Client: A tryptophan on a beta strand marks the site I am interested in, on a DUF1918 domain-containing protein from Micrococcaceae. The binder is a nanobody.

The target sequence is: MPVDKNTVVHSCHELTAGDEIVARSMGSLVHRGRVAERVPDHGLFWIMDELSGGRRLLDMSDLEIVRVPSAAIPANTNTEQTAD

The starting nanobody is: QVQLVESGGGLVQAGGSLRLSCAASGYISSDYIMGWFRQAPGKEREGVAAMRLRSGSTLYADSVKGRFTISRDKGKNTVYLQMDSLKPEDTATYYCAAFRRTPGGYLEEHWGQGTQVTVSS

In silico complex, binder last:
């Protein structure tokens, strides 16, 4: 059985609360977290940001959103860029 | 330091109309998105209507399309929500929001306190 891979998300309707995502802007990772609240018709959603521990509002029109498998949660990641 | 003040909520019979206003104090640049959200007890908050201020482009929830219209006052930092053909399921607290893109790749949020809209059958 194939292992689930990272999946580019093109619509908020593809997201479910609890999904783990990474967000990139112009190729650079800018956010990582679990999806909390969504506003699918506006392309907006909140995450619980793993680095800040806080809630962040993201606009899908500004970012590449990638859903990552929950079993692939990295340990001790060195993130070069953190939002906030 | 944007502050948002909503007005225009109230009690109205089904089929009626209301117009909500959202006045922003402080500077609002064209990089903002301004809009309306609503939340009924026990339900998720949902987006109702939004406007990207630079382009003037608008977005609506499917449930309100054709009945609600978002607009802005050209001379002031005020947006409006004209709500026509109101239904009992439109009953909710309506919130004005203003969102500014940040260098960190997220939106800075400014929210009003909310105004109650109650539509009786």
């Amino acid at each position: 059985m194939p292992v689930d891979k990272n999946t580019v998300v093109h619509s908020c309707h593809e997201l479910t609360a609890g999904d783990e995502i990474v967000a990139r802007s112009m190729g650079s990772l800018v956010h990582r977290g679990r999806v909390a609240e969504r506003v699918p018709d506006h392309g907006l959603f909140w995450i619980m940001d793993e680095l800040s521990g806080g809630r962040r509002l993201l606009d899908m029109s500004d970012l590449e959103i990638v859903r990552v498998p929950s079993a692939a949660i990295p340990a001790n990641t060195n993130t070069e860029q953190t939002a906030d | 330091q944007v502050q948002l003040v909503e007005s225009g909520g109230g009690l109205v019979q089904a089929g009626g109309s209301l117009r909500l206003s959202c006045a922003a104090s402080g500077y609002i640049s064209s990089d903002y998105i301004m809009g309306w959200f609503r939340q009924a007890p026990g339900k998720e908050r949902e987006g109702v209507a939004a406007m990207r201020l630079r382009s003037g482009s608008t977005l609506y929830a499917d449930s309100v399309k054709g009945r609600f219209t978002i607009s802005r006052d050209k001379g002031k930092n005020t947006v409006y929500l004209q709500m026509d053909s109101l239904k009992p399921e439109d009953t909710a607290t309506y919130y004005c929001a203003a969102f500014r893109r940040t260098p960190g790749g997220y939106l800075e949020e400014h929210w009003g306190q909310g105004t109650q809209v109650t539509v009786s059958s």

How do they meet?

Consultant: That tryptophan, target W46, lies against the nanobody's framework and CDR3 loop. CDR3 also pairs with the strand carrying target L57, while CDR2 reaches target H42 and D59. Numbering runs sequentially along each chain, without an antibody scheme. Every structure and shift in binding discussed here is a computational prediction rather than an observation.

Client: The first round is I33T/L107V. Binder I33 in CDR1 grazes target D59, while L107 in CDR3 rests against target L57 and D59 and shares a backbone hydrogen bond with L57. What happens?

Consultant: The pair is predicted to be very harmful, and no reliable binding arrangement emerges. Shortening the well-engaged leucine is a plausible cause, but the two changes cannot be separated. The starting sequence remains the working design.

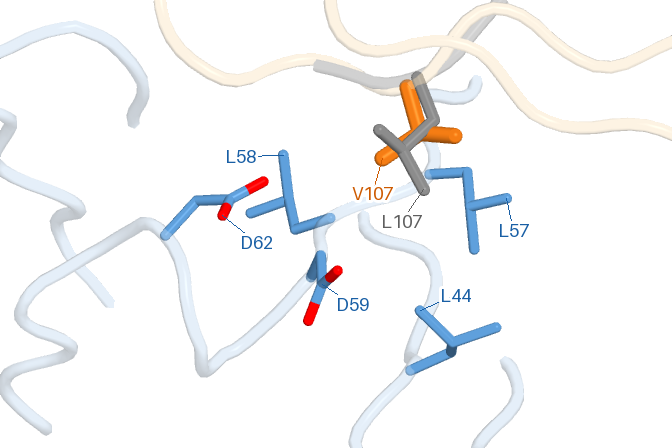
L107V is overlaid on the earlier pose, with the old side chain gray, the new one orange and target residues, including L44, L57 and D59, blue. Throughout, dashed lines are the polar contacts of just the one model drawn; the text goes by what most predictions agree on, which may be fewer bonds.

Client: What about G105N in CDR3? The glycine's backbone hydrogen-bonds to target H31.

Consultant: This is predicted to be severely harmful. The nanobody can no longer be placed with confidence, so there are no new contacts to interpret. Perhaps a polar amide suits these surroundings poorly.

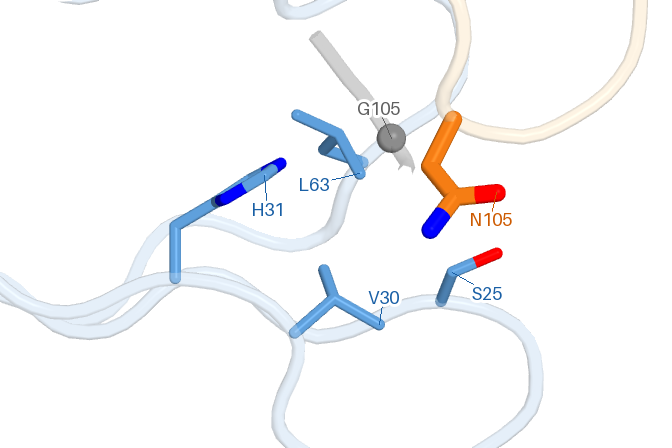
G105N is shown with target S25, V30, H31 and L63.

Client: In CDR2, R52 forms a salt bridge with target D59 and a hydrogen bond with target S61. How does R52Y fare?

Consultant: It comes out as very harmful to predicted binding, with no dependable pose. Tyrosine can donate a hydrogen bond but has no positive charge to offer the aspartate, which probably matters.

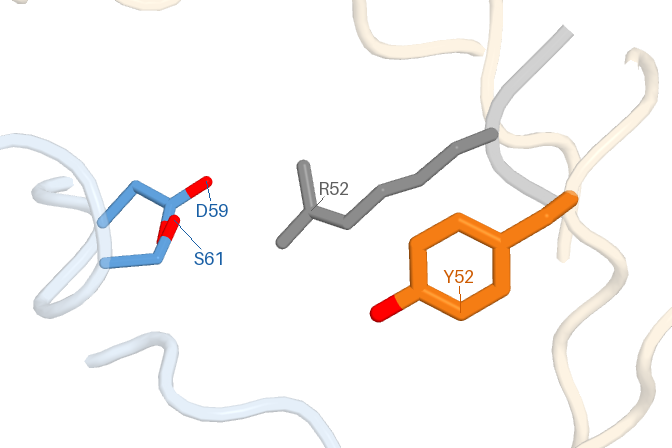
R52Y appears beside target D59 and S61.

Client: Binder L59, also in CDR2, leans on target H42. What does L59S do?

Consultant: The change is predicted to be helpful, and it enters the working design. Serine keeps contact with H42 and adds a hydrogen bond to it. A small hydroxyl seems a better partner for this histidine's polar ring than leucine's hydrocarbon.

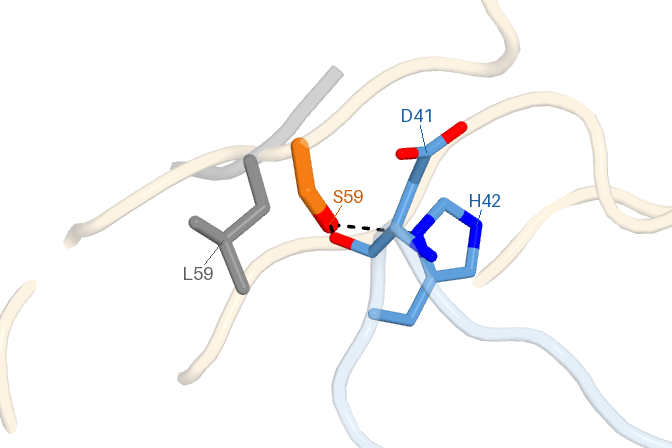
L59S is drawn with target D41 and H42.

Client: On that background, take G104S. This CDR3 glycine hydrogen-bonds to target H31 through its backbone.

Consultant: It is predicted to be harmless, with no real gain, so it is not kept. Serine retains the backbone bond, although neighboring binder G105 loses its own to H31. The added side chain apparently finds nothing useful to do.

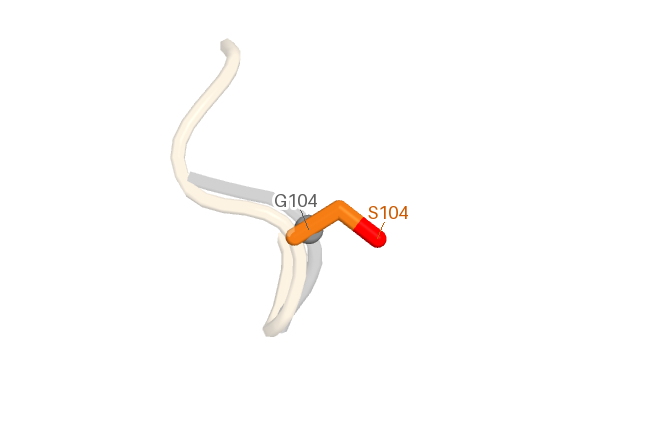
G104S is shown with no target residue near enough to draw.

Client: And F99Y/Y106F in CDR3? F99 sits against target L44 and L57, and Y106 against target H31 and R56.

Consultant: Together they are predicted to be harmful and are set aside. Both rings keep their partners, so the contacts do not explain the decline. One position gains a hydroxyl and the other loses one, and this round cannot say which matters.

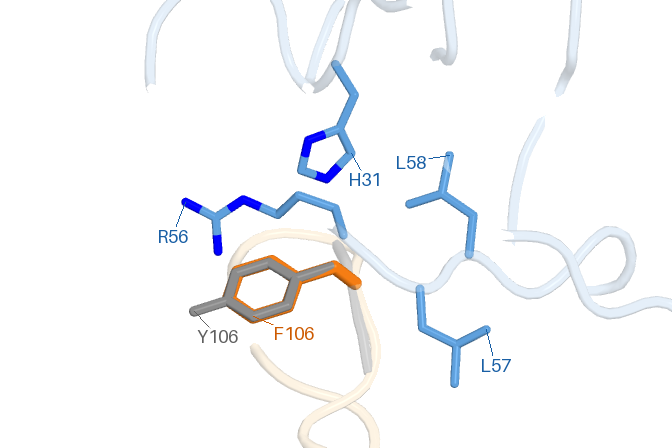
Y106F is shown among target H31, R56, L57 and L58.

Client: Suppose binder G104, with its backbone bond to target H31, becomes something much larger, as in G104W.

Consultant: The prediction is a harmless change with about the same binding, and glycine stays. Tryptophan preserves the backbone bond and adds no contact, suggesting that a side chain here points clear of the target.

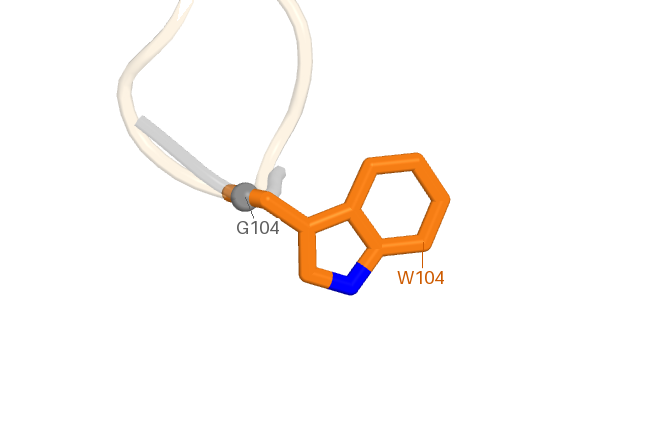
G104W appears without any target residue in drawing range.

Client: Next is G104I/E109R. Besides that same glycine, it replaces CDR3's E109, which hydrogen-bonds to target W46 and lies against W46 and L57.

Consultant: This combination is predicted to be highly harmful, leaving no credible complex. Since position 104 accepts serine and tryptophan, I suspect E109R, though it is not isolated. Arginine cannot accept a hydrogen bond from the tryptophan's ring NH, and it would bring positive charge near target R55 and R56.

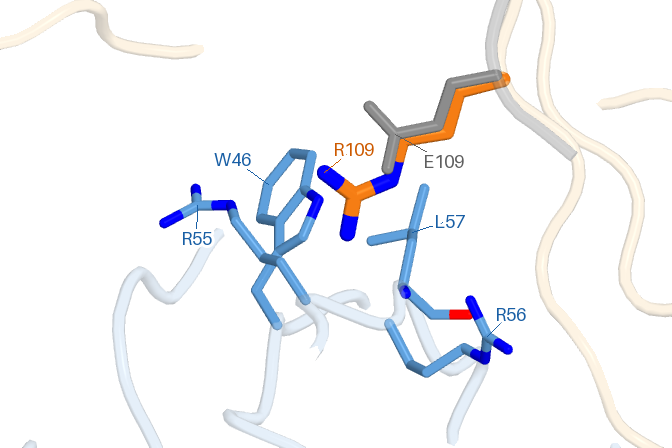
E109R is laid onto the earlier pose beside target W46, R55, R56 and L57.

Client: What of L107D? The binder's leucine pairs its backbone with target L57 and touches both L57 and D59.

Consultant: Expect it to be very harmful. The model finds no convincing pose. Aspartate would remove nonpolar contact with L57 and put a negative charge near D59, either of which might unsettle the backbone pairing.

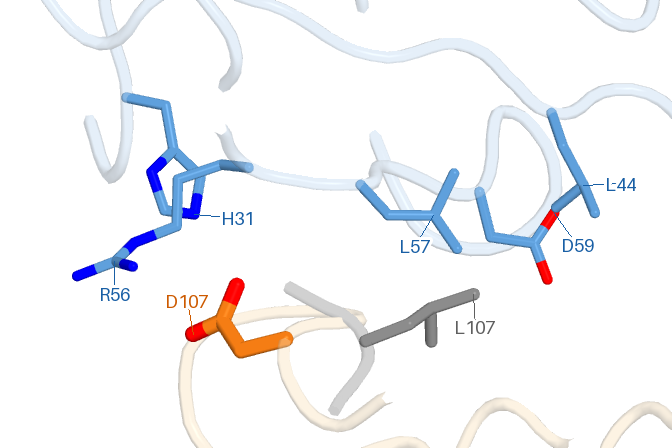
L107D is superimposed on the earlier pose near target L44, L57 and D59.

Client: Binder Y106 lays its ring against target H31 and R56. How does Y106S turn out?

Consultant: It is predicted to be harmful. Serine only brushes target H31, R56, L57 and L58, and binder G105 loses its backbone bond to H31. The ring probably supplies both contact surface and support for the adjoining loop.

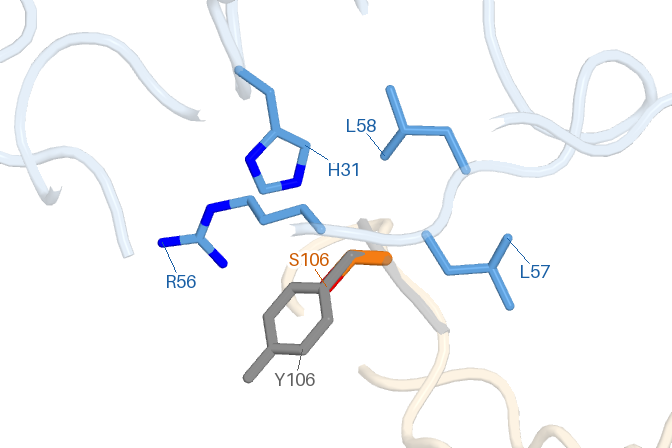
Y106S is drawn with target H31, R56, L57 and L58.

Client: And Y106M, putting methionine where that tyrosine meets target H31 and R56?

Consultant: Methionine is predicted to be very harmful, and no trustworthy pose remains. A flexible chain may be a poor substitute for a flat ring, though the contacts do not explain why it fares worse than serine.

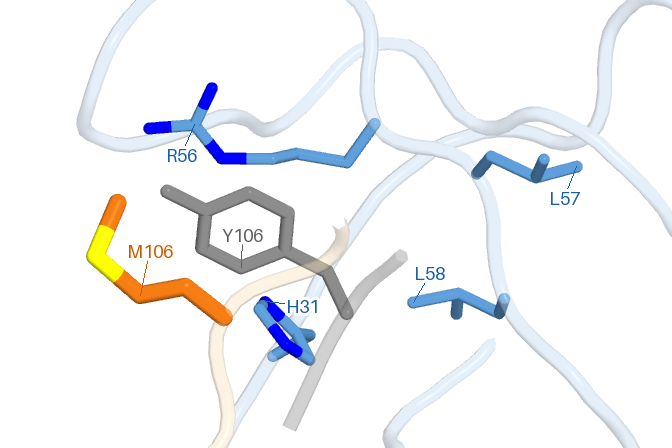
Y106M is overlaid on the earlier pose with target H31, R56, L57 and L58.

Client: In the working design, binder R52 has its salt bridge to target D59 and a hydrogen bond to the backbone of target H42. What follows from R52V?

Consultant: A strongly harmful effect is predicted. Valine scarcely reaches H42, and the nanobody shifts. Binder F37 picks up target E37 and binder S59 picks up target P40, but binder A50 leaves H42 and binder F99 leaves target L57. As with tyrosine, losing arginine's long, charged reach seems to remove an anchor.

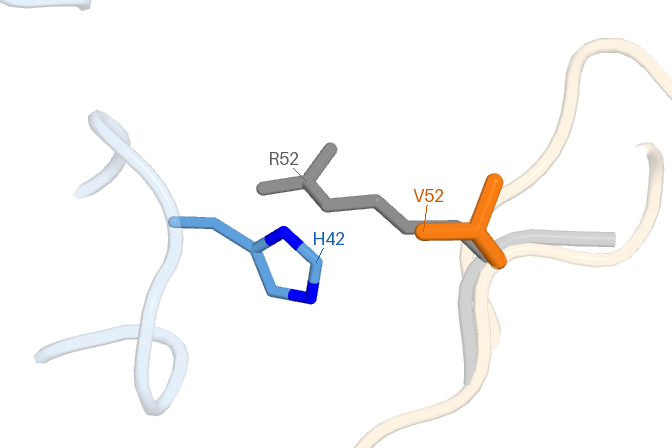
R52V is shown by target H42, with the old binder laid onto the new pose.

Client: How about F99Y alone, where the binder's phenylalanine touches target L44 and L57?

Consultant: By itself it is predicted to be harmful. Tyrosine keeps L44 but loses L57, plausibly because a hydroxyl sits poorly in this nonpolar patch. That could be enough to account for the earlier F99Y/Y106F result.

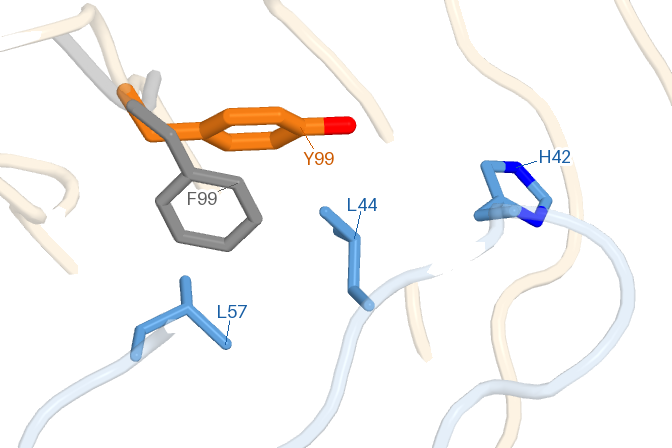
F99Y appears with target H42, L44 and L57.

Client: What does Y106R do to the binder's contact with target H31 and R56?

Consultant: The change is predicted to be severely harmful, with no settled placement of the nanobody. It removes the aromatic ring and would set a positive charge beside R56, so repulsion may compound the lost packing.

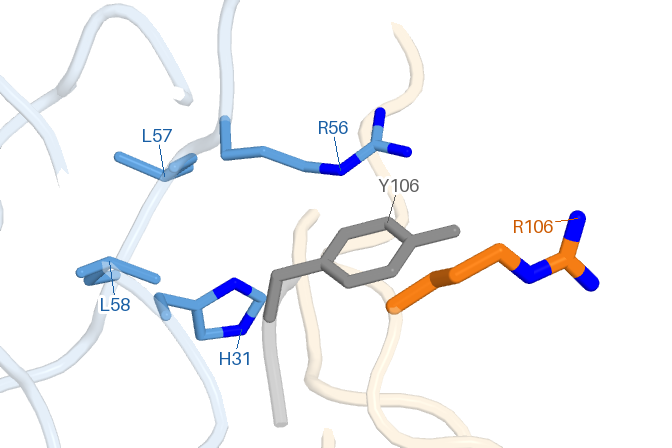
Y106R is placed on the earlier pose among target H31, R56, L57 and L58.

Client: Binder G105 meets target H31 through a backbone hydrogen bond. What happens with G105L?

Consultant: Leucine is predicted to be helpful here and joins L59S in the working design. The backbone bond survives, and the side chain now nestles against target V30 and L63. Set beside the asparagine result, this suggests that there is room for a side chain if it suits those nonpolar neighbors.

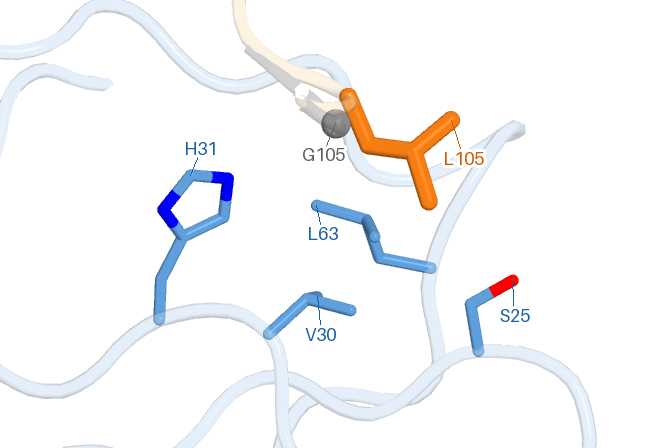
G105L is shown with target S25, V30, H31 and L63.

Client: Consider E109I. The binder's glutamate hydrogen-bonds to target W46 and contacts both W46 and L57.

Consultant: That is predicted to be very harmful, and the complex becomes too uncertain to describe. Isoleucine offers nonpolar surface but, like arginine, cannot accept the hydrogen bond. I infer that this polar link to the tryptophan matters.

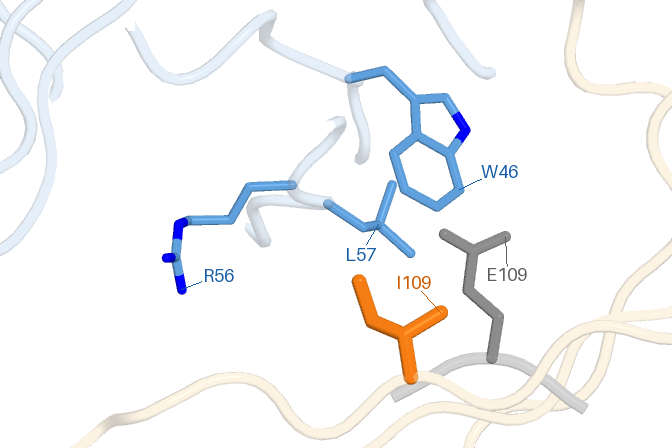
E109I is drawn beside target W46, R56 and L57.

Client: And S59I/L107D? Binder S59 now touches target H42 and hydrogen-bonds to it and to the backbone of target D41. Binder L107 has its backbone pairing and packing with target L57.

Consultant: The pair is predicted to be highly harmful, yielding no reliable pose. Isoleucine removes serine's hydroxyl, but L107D is already very damaging alone in an earlier round, so little can be concluded about S59I.

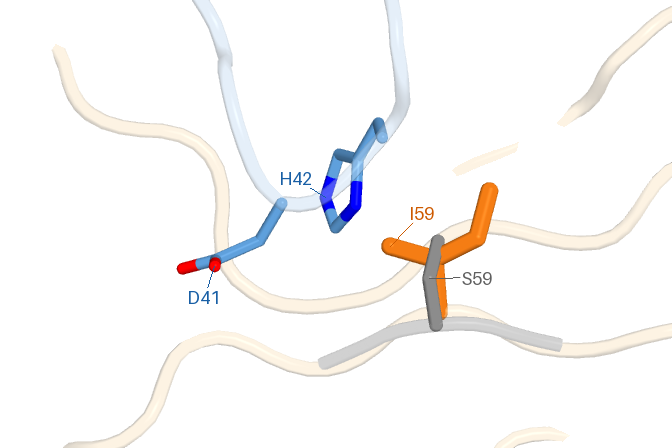
S59I is overlaid on the earlier pose near target D41 and H42.

Client: R101 in CDR3 forms salt bridges with target D59 and D62 and also rests against the latter. What about R101N?

Consultant: The model predicts a very harmful change and cannot position the nanobody with confidence. Asparagine is shorter and neutral, so it probably leaves this acidic patch without an important charged partner.

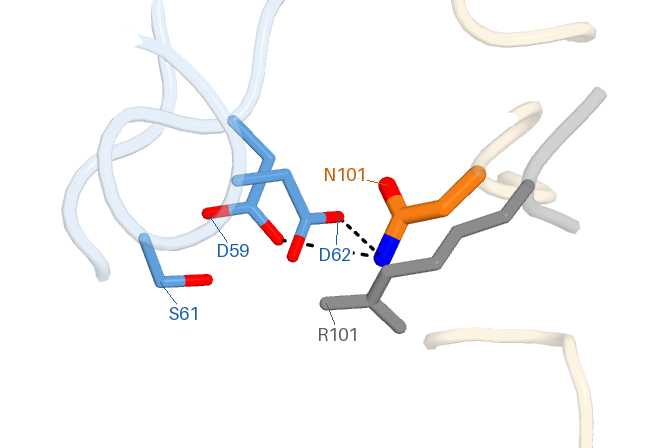
R101N appears with target D59, S61 and D62.

Client: How does S55E/Y106F fare? Binder S55 in CDR2 has no consistent target contact. Binder Y106 lies against target H31 and R56 and, in the working design, hydrogen-bonds to R56.

Consultant: The pair is predicted to be helpful, and both changes are kept. Phenylalanine retains the packing without the hydrogen bond, while E55 still has no steady partner. The tyrosine hydroxyl seems dispensable, but the contacts do not explain the gain, and neither change can take sole credit.

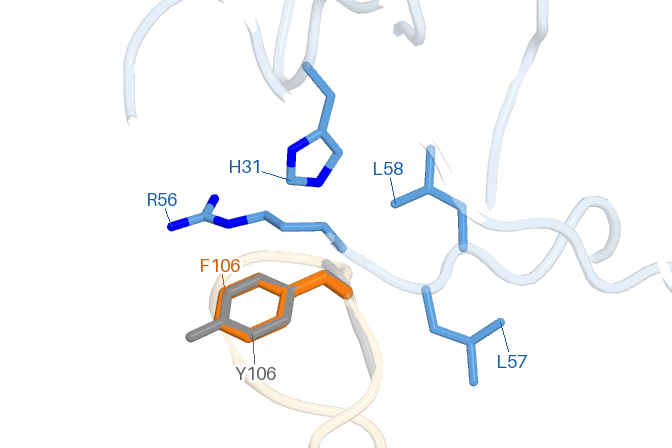
Y106F is shown against target H31, R56, L57 and L58.

Client: Which design is best overall?

Consultant: The one carrying S55E/L59S/G105L/Y106F. It is predicted to bind far better than the start, and its interface is modelled with confidence.

Its sequence is: QVQLVESGGGLVQAGGSLRLSCAASGYISSDYIMGWFRQAPGKEREGVAAMRLREGSTSYADSVKGRFTISRDKGKNTVYLQMDSLKPEDTATYYCAAFRRTPGLFLEEHWGQGTQVTVSS

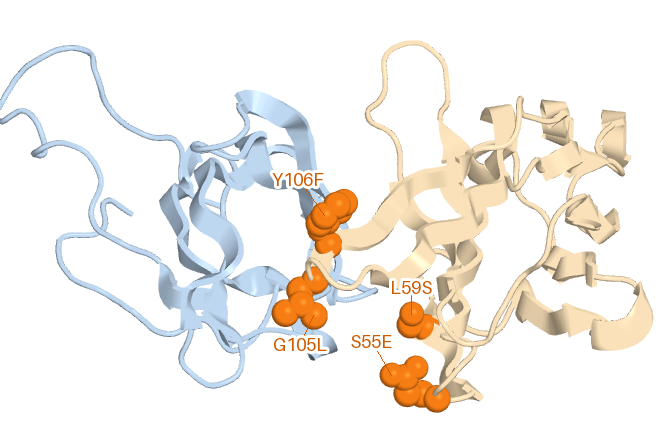
The whole final complex shows the target in pale blue and the binder in pale orange, with the side chains of S55E/L59S/G105L/Y106F as orange spheres.

Client: So what does this target want from a binder?

Consultant: The predictions favor a CDR3 that holds the target's strands through its backbone, with binder positions 104 and 105 bonding to target H31 and position 107 to target L57. Around those bonds they favor nonpolar side chains: binder F99 on target L44 and L57, binder L105 on target V30 and L63, and binder L107 on L57. Binder position 106 does best with an aromatic ring against target H31 and R56, whereas position 104 tolerates serine or tryptophan without benefit.

The favored polar partners are specific. Binder R52 and R101 meet the acidic patch formed by target D59 and D62, binder E109 accepts a hydrogen bond from target W46, and a small hydroxyl at binder position 59 suits target H42. The framework adds F37 on target V39, R45 on target E37 and W111 on target W46, though no round tests them.

The predictions argue against replacing binder R52, R101 or E109, giving up the ring at 106, or introducing a hydroxyl at 99, an amide at 105 or a negative charge at 107. They favor keeping those anchors and matching nearby side chains to the surface they face.